User: The target is a bacterial phage-related protein.

Target sequence: MKRLPARFFRSANNVEPVKEWLKTLDREDCRIIGSDIKDVEFSFPIGLPLCRALSGYKDLWEIRSKITGGKIARVIFYISNGEMILLHGFIKKSQKTPKKEIDLAVKRQKEHQKYD

Starting nanobody, numbered sequentially: EVQLVESGGGLVQPGGSLRLSCAASGVTPGDTRMGWFRQAPGKGREFVATHKTVVGIPRTNYADSVKGRFTISRDNAGNSVYLQMNSLRAEDTAVYYCLFVQFLGDDYLSDNAYWGQGTQVTVSS

Here is the predicted structure of the unmutated complex.
């Protein structure tokens, strides 16, 4: 069975931001990211280049997908009750995850913990 | 119905080599993931290696503990996966399980997954 089943974070307004973000991407990129999430579901813990813990943040991880156009898609998740909760997805060319993106994931993590 | 048959396990000395095979039957066309997991006595099942095809592009991943020693490959038809295991160590002793995953849906988050029955690898002097 899956080592770490994935679930979309759902906001109080019943929105799933990562799911909606995936719908905005080209089909090929969406499939690449989805298949990488699947790899983490079955294979966790798994390291770079696919997945890493975010240093300095309790229980935050990111999945790194090499998508079309030389871009890297990032999906930030945390582990809750044996599940991978997908908090935030974004695309940047830089290797370092911007603090702004991490801060949004932390906000959603706290919201999920309050109602989980 | 998808069926998986593993073979190639056995007893080998440290530093030796083995080649595991996993043949899938009953598969349907599409992007798929095949891979190897192992379970040592008294431990949980752990990831070893995976080979997947996504939009026609092959991709591989390995556990840190086996990088540089193990190589996963797939036949031209994509129905068999192989694990070449070199420089074997006592800690590689385990039952090795084949996993086959069929990706479903446009985002590939849904799946059907199938496990083999396992093949024993024993690394001992």
């Amino acid at each position: 069975m899956k080592r770490l089943p994935a679930r979309f974070f759902r906001s109080a307004n019943n929105v799933e931001p990562v799911k909606e973000w995936l719908k905005t991407l080209d089909r090929e990129d969406c499939r690449i990211i989805g298949s990488d999430i699947k790899d983490v579901e079955f294979s966790f813990p798994i390291g770079l280049p696919l997945c890493r813990a975010l240093s300095g943040y309790k229980d935050l991880w990111e999945i790194r997908s090499k998508i079309t156009g030389g871009k890297i898609a990032r999906v930030i998740f945390y582990i809750s009750n044996g599940e991978m909760i997908l908090l935030h997805g974004f695309i940047k060319k830089s290797q370092k995850t911007p603090k702004k993106e991490i801060d949004l994931a932390v906000k959603r993590q706290k919201e999920h913990q309050k109602y989980d | 119905e998808v069926q998986l048959v593993e073979s190639g396990g056995g007893l080998v000395q440290p530093g030796g080599s083995l080649r595991l095979s996993c043949a899938a039957s009953g598969v349907t066309p599409g992007d798929t993931r095949m891979g190897w997991f192992r379970q040592a006595p008294g431990k949980g099942r752990e990831f070893v290696a995976t080979h997947k095809t996504v939009v026609g592009i092959p991709r591989t991943n390995y556990a840190d503990s086996v990088k540089g020693r193990f190589t996963i490959s797939r036949d031209n038809a994509g129905n068999s996966v192989y694990l070449q295991m070199n420089s074997l160590r006592a800690e590689d002793t385990a039952v090795y399980y084949c996993l086959f995953v069929q990706f479903l849906g446009d985002d590939y988050l849904s799946d059907n997954a199938y496990w083999g029955q396992g093949t024993q690898v024993t690394v001992s002097s």

Advisor: Every structure and outcome here is a model's prediction, not an experimental result.

User: Should I expect p.Leu109Val with p.Ser110Asn to boost binding?

Advisor: No, expect about the same, so the starting design stays as the template. In CDR3, the shorter Val109 keeps target Phe8 and the backbone hydrogen bond to Lys38, but loses Gly34 and Ile37. Binder residue 110 only grazes target Lys38 either way.

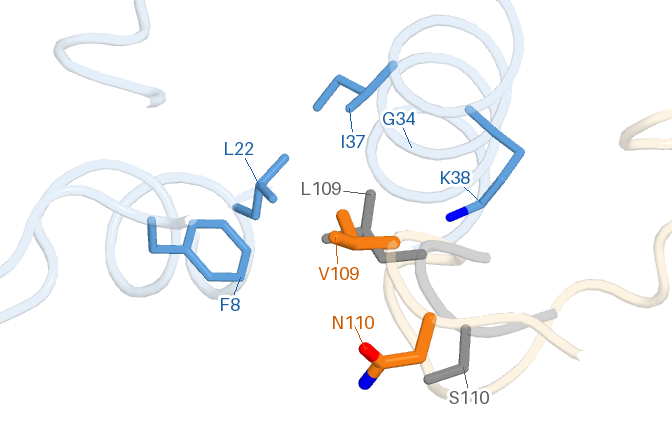
Edits p.Leu109Val and p.Ser110Asn, with old side chains gray, new ones orange, and target residues including Phe8 and Lys38 blue. In every panel, a dashed line is a polar contact in that particular model; the text follows the consensus of the predictions, so the two can differ.

User: Summarise the binding consequence of p.Tyr108Phe with p.Ser110Tyr.

Advisor: Greatly reduced binding is predicted. Without its hydroxyl, the binder's ring at 108 leaves target Arg31 and Ser35 for Phe8 and Leu22, while binder Leu109 loses target Ile37. Binder Tyr110 hardly engages. The moved ring may disturb its neighbour, but neither edit is isolated.

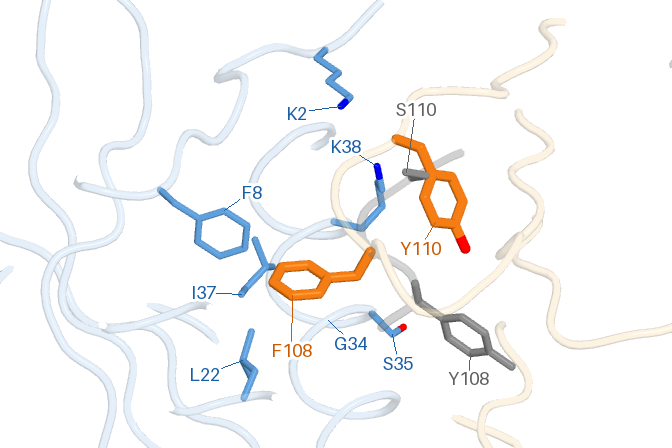
Edits p.Tyr108Phe and p.Ser110Tyr with target Phe8, Leu22 and Lys38.

User: What does p.Ala113Val do to the strength of the complex?

Advisor: It strengthens it in the model, and this candidate becomes the template. The CDR3 residue still rests on target Phe42, which binder Trp115 now reaches as Leu99 and Val101 let go. Valine's extra hydrophobic bulk probably fits the ring better.

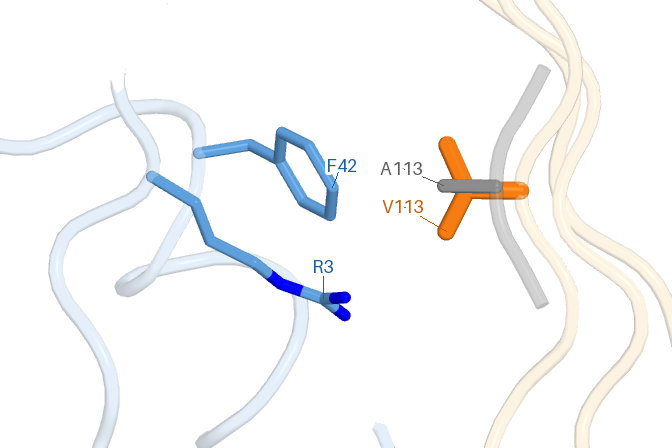
Edit p.Ala113Val with target Arg3 and Phe42.

User: How would you characterise the impact of p.Phe103Gln with p.Gly105Ile on the bound state?

Advisor: The modelled state is strongly destabilised, and the binder shifts. In CDR3, Gln103 keeps target Lys38 but loses Ser35. Binder Ile105 touches target Arg27, whereas glycine's backbone bonded to Arg31. Losing either the ring or glycine's flexibility could be responsible.

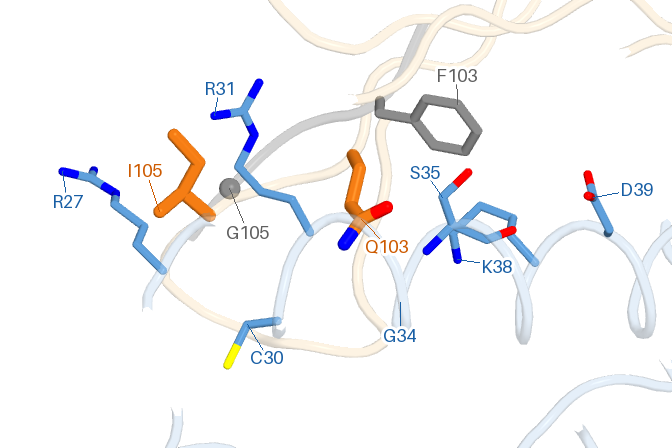
Edits p.Phe103Gln and p.Gly105Ile with target Arg27, Ser35 and Lys38.

User: Should I expect p.Phe103Leu to boost binding?

Advisor: No, expect a decline. Leucine only brushes target Ser35 and Lys38, where phenylalanine lay against both. This suggests that hydrophobicity alone is insufficient and that the helix suits a broad, flat ring.

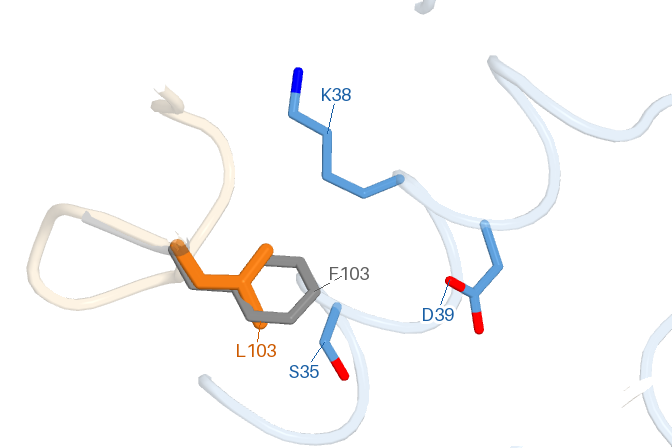
Edit p.Phe103Leu with target Ser35, Lys38 and Asp39.

User: Summarise the consequence of p.Phe103Ser with p.Leu109Arg.

Advisor: Predicted binding drops steeply, and the pose moves. Binder Ser103 scarcely reaches target Lys38, and binder Arg109 holds none of leucine's contacts with target Phe8, Gly34, Ile37 and Lys38. Serine is probably too small, and arginine poorly suited to a largely nonpolar patch.

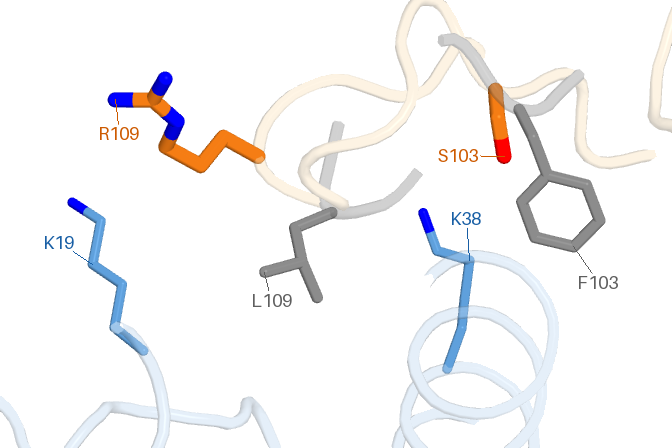
Edits p.Phe103Ser and p.Leu109Arg with target Lys19 and Lys38, the old binder overlaid on the new pose.

User: What do p.Pro29Phe and p.Asp111Tyr do to the complex?

Advisor: They are predicted to weaken it severely. In the template, CDR1's Pro29 has no lasting contact and CDR3's Asp111 lies against target Lys38. This candidate cannot be placed reliably, so contacts do not explain the loss.

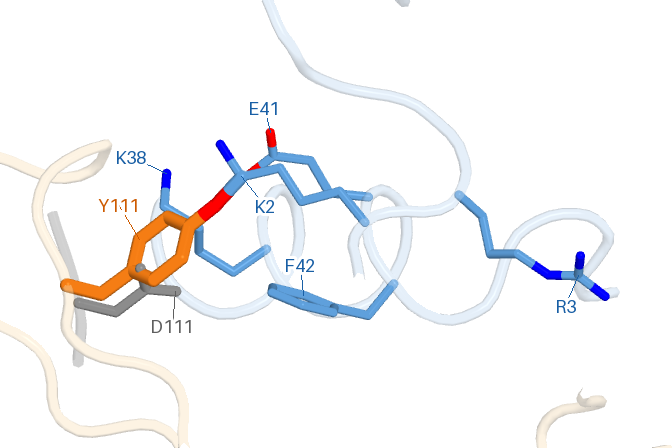
Edit p.Asp111Tyr with target Lys2, Arg3 and Lys38.

User: How does p.Leu109Tyr affect the bound state?

Advisor: It is heavily destabilised in the prediction, with no dependable pose. Leucine nestles against target Phe8, Gly34 and Ile37, a space plausibly too tight for tyrosine's larger, polar-tipped ring.

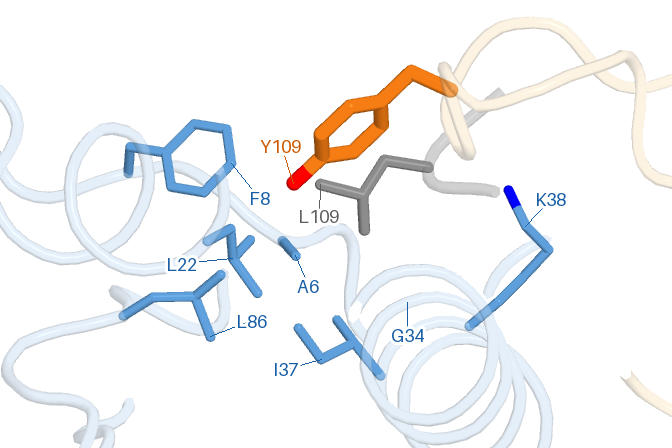
Edit p.Leu109Tyr with target Phe8, Gly34 and Ile37.

User: Should I expect a boost from p.Lys52Asn with p.Val54Glu?

Advisor: No, expect a large decline. In CDR2, Lys52 forms salt bridges with target Asp36 and Asp39 and hydrogen bonds with Ser35, all lost with short, neutral asparagine. Binder Glu54 gives up valine's packing against target Arg31 and Ile32, and the pose shifts. Making this loop more negative beside an acidic patch probably hurts.

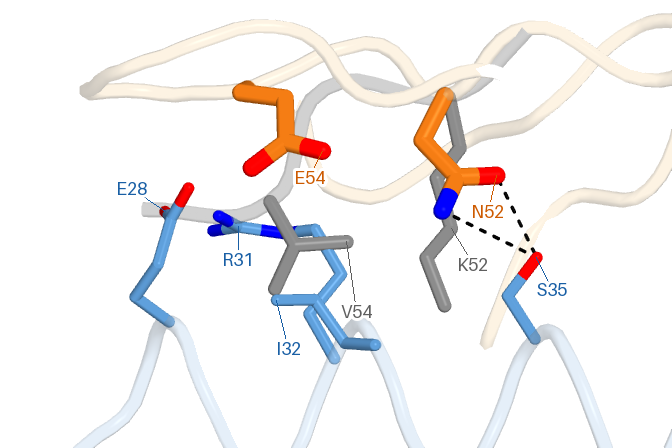
Edits p.Lys52Asn and p.Val54Glu with target Arg31, Ile32 and Ser35, the old binder overlaid on the new pose.

User: Summarise the consequence of p.Val55Lys with p.Asp111Glu.

Advisor: Much weaker binding is expected. In the template, Val55 touches target Glu28 and Ile32, and binder Asp111 touches target Lys38. The added charge or the longer acid might fit poorly, but with no trustworthy pose the cause stays open.

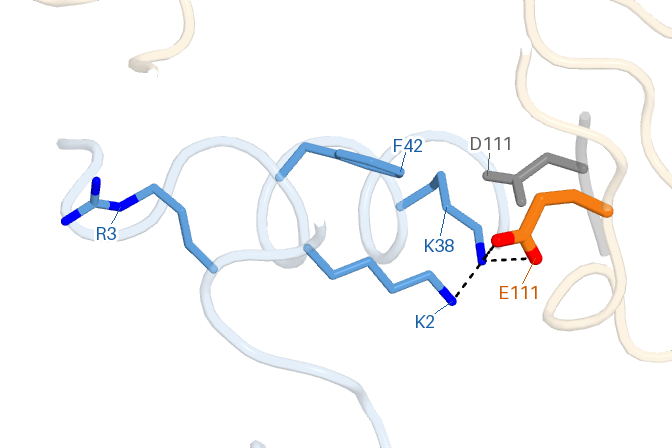
Edit p.Asp111Glu with target Lys2, Arg3 and Lys38.

User: What do p.Arg33Tyr and p.Asp107Tyr do to the strength of the complex?

Advisor: They strengthen the modelled complex, and both enter the template. In CDR1, Tyr33 replaces a salt bridge to target Asp39 with a hydrogen bond and also reaches Phe42. In CDR3, Tyr107 lies against target Lys19, Leu22, Lys23 and Cys30, whereas aspartate made only glancing contacts. Either gain in packing could help.

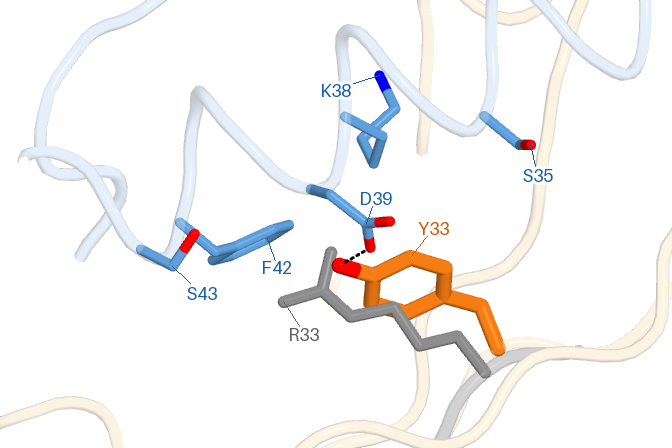
Edit p.Arg33Tyr with target Asp39 and Phe42.

User: How would you characterise the impact of p.Arg59Ser with p.Asp111Arg?

Advisor: The predicted bound state is much less stable. Binder Arg111 pairs with target Glu41, but forfeits aspartate's salt bridges to Lys2 and Lys38 and probably repels the latter. In CDR2, Ser59 loses a faint contact with target Lys66.

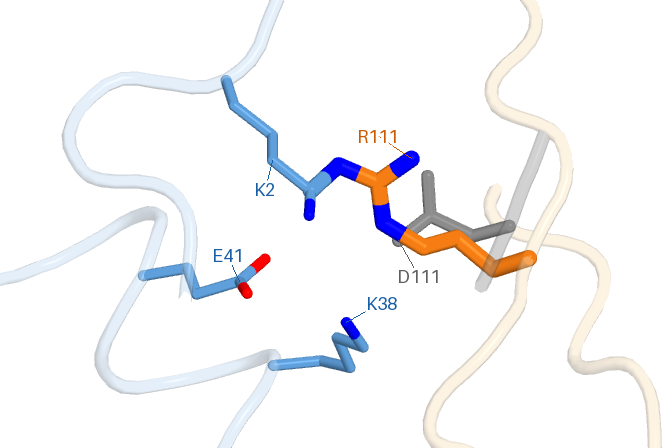
Edit p.Asp111Arg with target Lys2, Lys38 and Glu41.

User: Should I expect p.Tyr33Asp with p.Lys52Leu to boost binding?

Advisor: No, expect a sharp decline and a shifted pose. Binder Asp33 bonds to target Ser35, but loses Phe42 and brings negative charge beside Asp39. Binder Leu52 touches target Ile32 instead of pairing with Asp36 and Asp39. Both edits appear to mismatch the acidic patch.

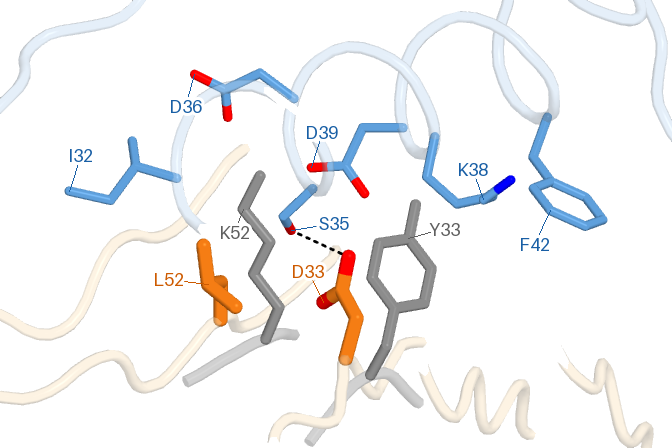
Edits p.Tyr33Asp and p.Lys52Leu with target Ile32, Asp36 and Asp39.

User: Summarise the consequence of p.Val54Leu with p.Tyr108Asn.

Advisor: Computed binding is greatly reduced. Binder Leu54 keeps target Ile32 but loses Arg31 and Ser35. Binder Asn108 loses tyrosine's hold on target Arg31, Gly34 and Lys38. Poorer packing at either site could account for it.

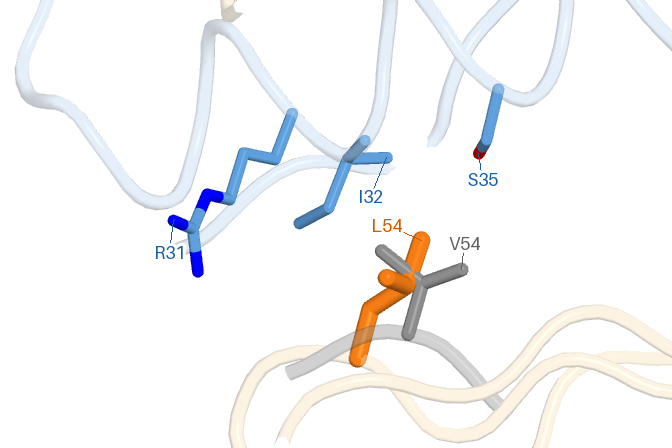
Edit p.Val54Leu with target Arg31, Ile32 and Ser35.

User: What do p.Tyr33Glu and p.Val54Pro do to the complex?

Advisor: They weaken it drastically in the model, leaving no reliable pose. Glutamate might repel target Asp39, to which tyrosine bonded, and proline might distort CDR2 where valine met target Arg31, Ile32 and Ser35.

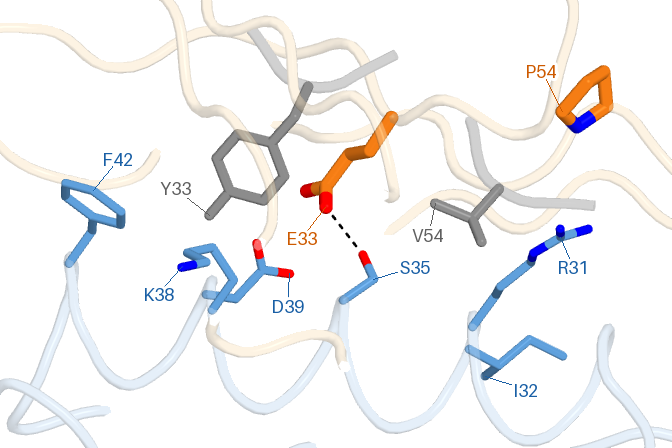
Edits p.Tyr33Glu and p.Val54Pro with target Ile32, Asp39 and Phe42.

User: How do p.Val54Leu and p.Phe103Tyr affect the bound state?

Advisor: Strong destabilisation is predicted. Binder Tyr103 preserves the contacts with target Ser35 and Lys38, while binder Leu54 loses target Arg31 and Ile32, keeping only Ser35. Both candidates carrying this leucine fare badly, which suggests it is too bulky, though neither isolates it.

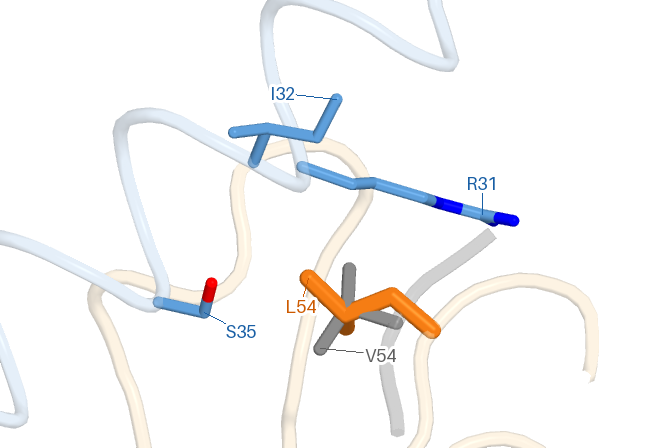
Edit p.Val54Leu with target Arg31, Ile32 and Ser35.

User: Should I expect p.Tyr33Met with p.Tyr107Asp to boost binding?

Advisor: Yes, a boost is predicted, and this candidate becomes the template. Binder Met33 still lies against target Asp39 and Phe42, while binder Thr50 now supplies a hydrogen bond to that aspartate. The restored binder Asp107 only skims the target, so tyrosine's packing there seems dispensable. Flexible, nonpolar methionine may settle better beside the target's ring.

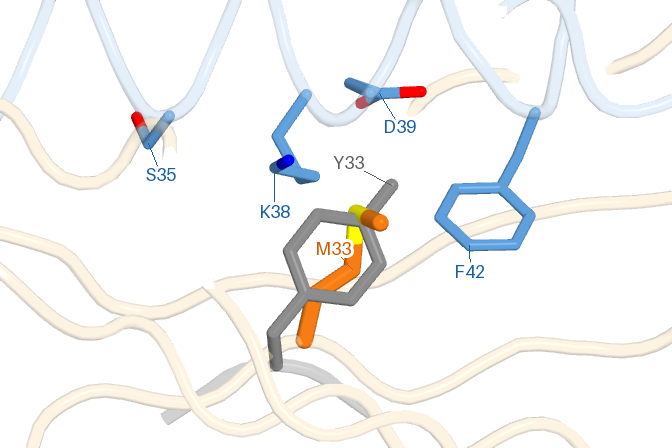
Edit p.Tyr33Met with target Asp39 and Phe42.

User: Which candidate is best overall?

Advisor: That last one, which is predicted to bind far better than the start. It carries p.Arg33Met and p.Ala113Val, both touching target Phe42.

Final sequence: EVQLVESGGGLVQPGGSLRLSCAASGVTPGDTMMGWFRQAPGKGREFVATHKTVVGIPRTNYADSVKGRFTISRDNAGNSVYLQMNSLRAEDTAVYYCLFVQFLGDDYLSDNVYWGQGTQVTVSS

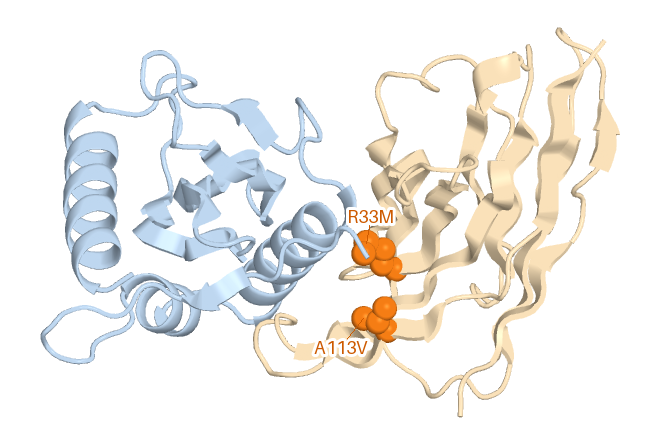
The final complex, with the target pale blue, the binder pale orange and side chains that differ from the start as orange spheres.

User: What does this target want from a binder?

Advisor: The predictions favour hydrophobic cover around target Phe42, from binder Met33 and Val113 alongside Phe37, Leu99, Val101 and Trp115. Along the same target helix, they favour binder Phe103's ring over target Ser35 and Lys38, and a modest aliphatic side chain at binder 109 against target Phe8.

Paired edits suggest, less firmly, keeping binder Tyr108 and the compact Val54 and Val55. They also support matched charges, with binder Lys52 facing target Asp36 and Asp39, and binder Asp111 facing target Lys38.

In the binder, the predictions disfavour leucine at 103 and tyrosine at 109. With the same caution about paired edits, they also argue against acids at 33, leucine at 54 and arginine at 109 or 111.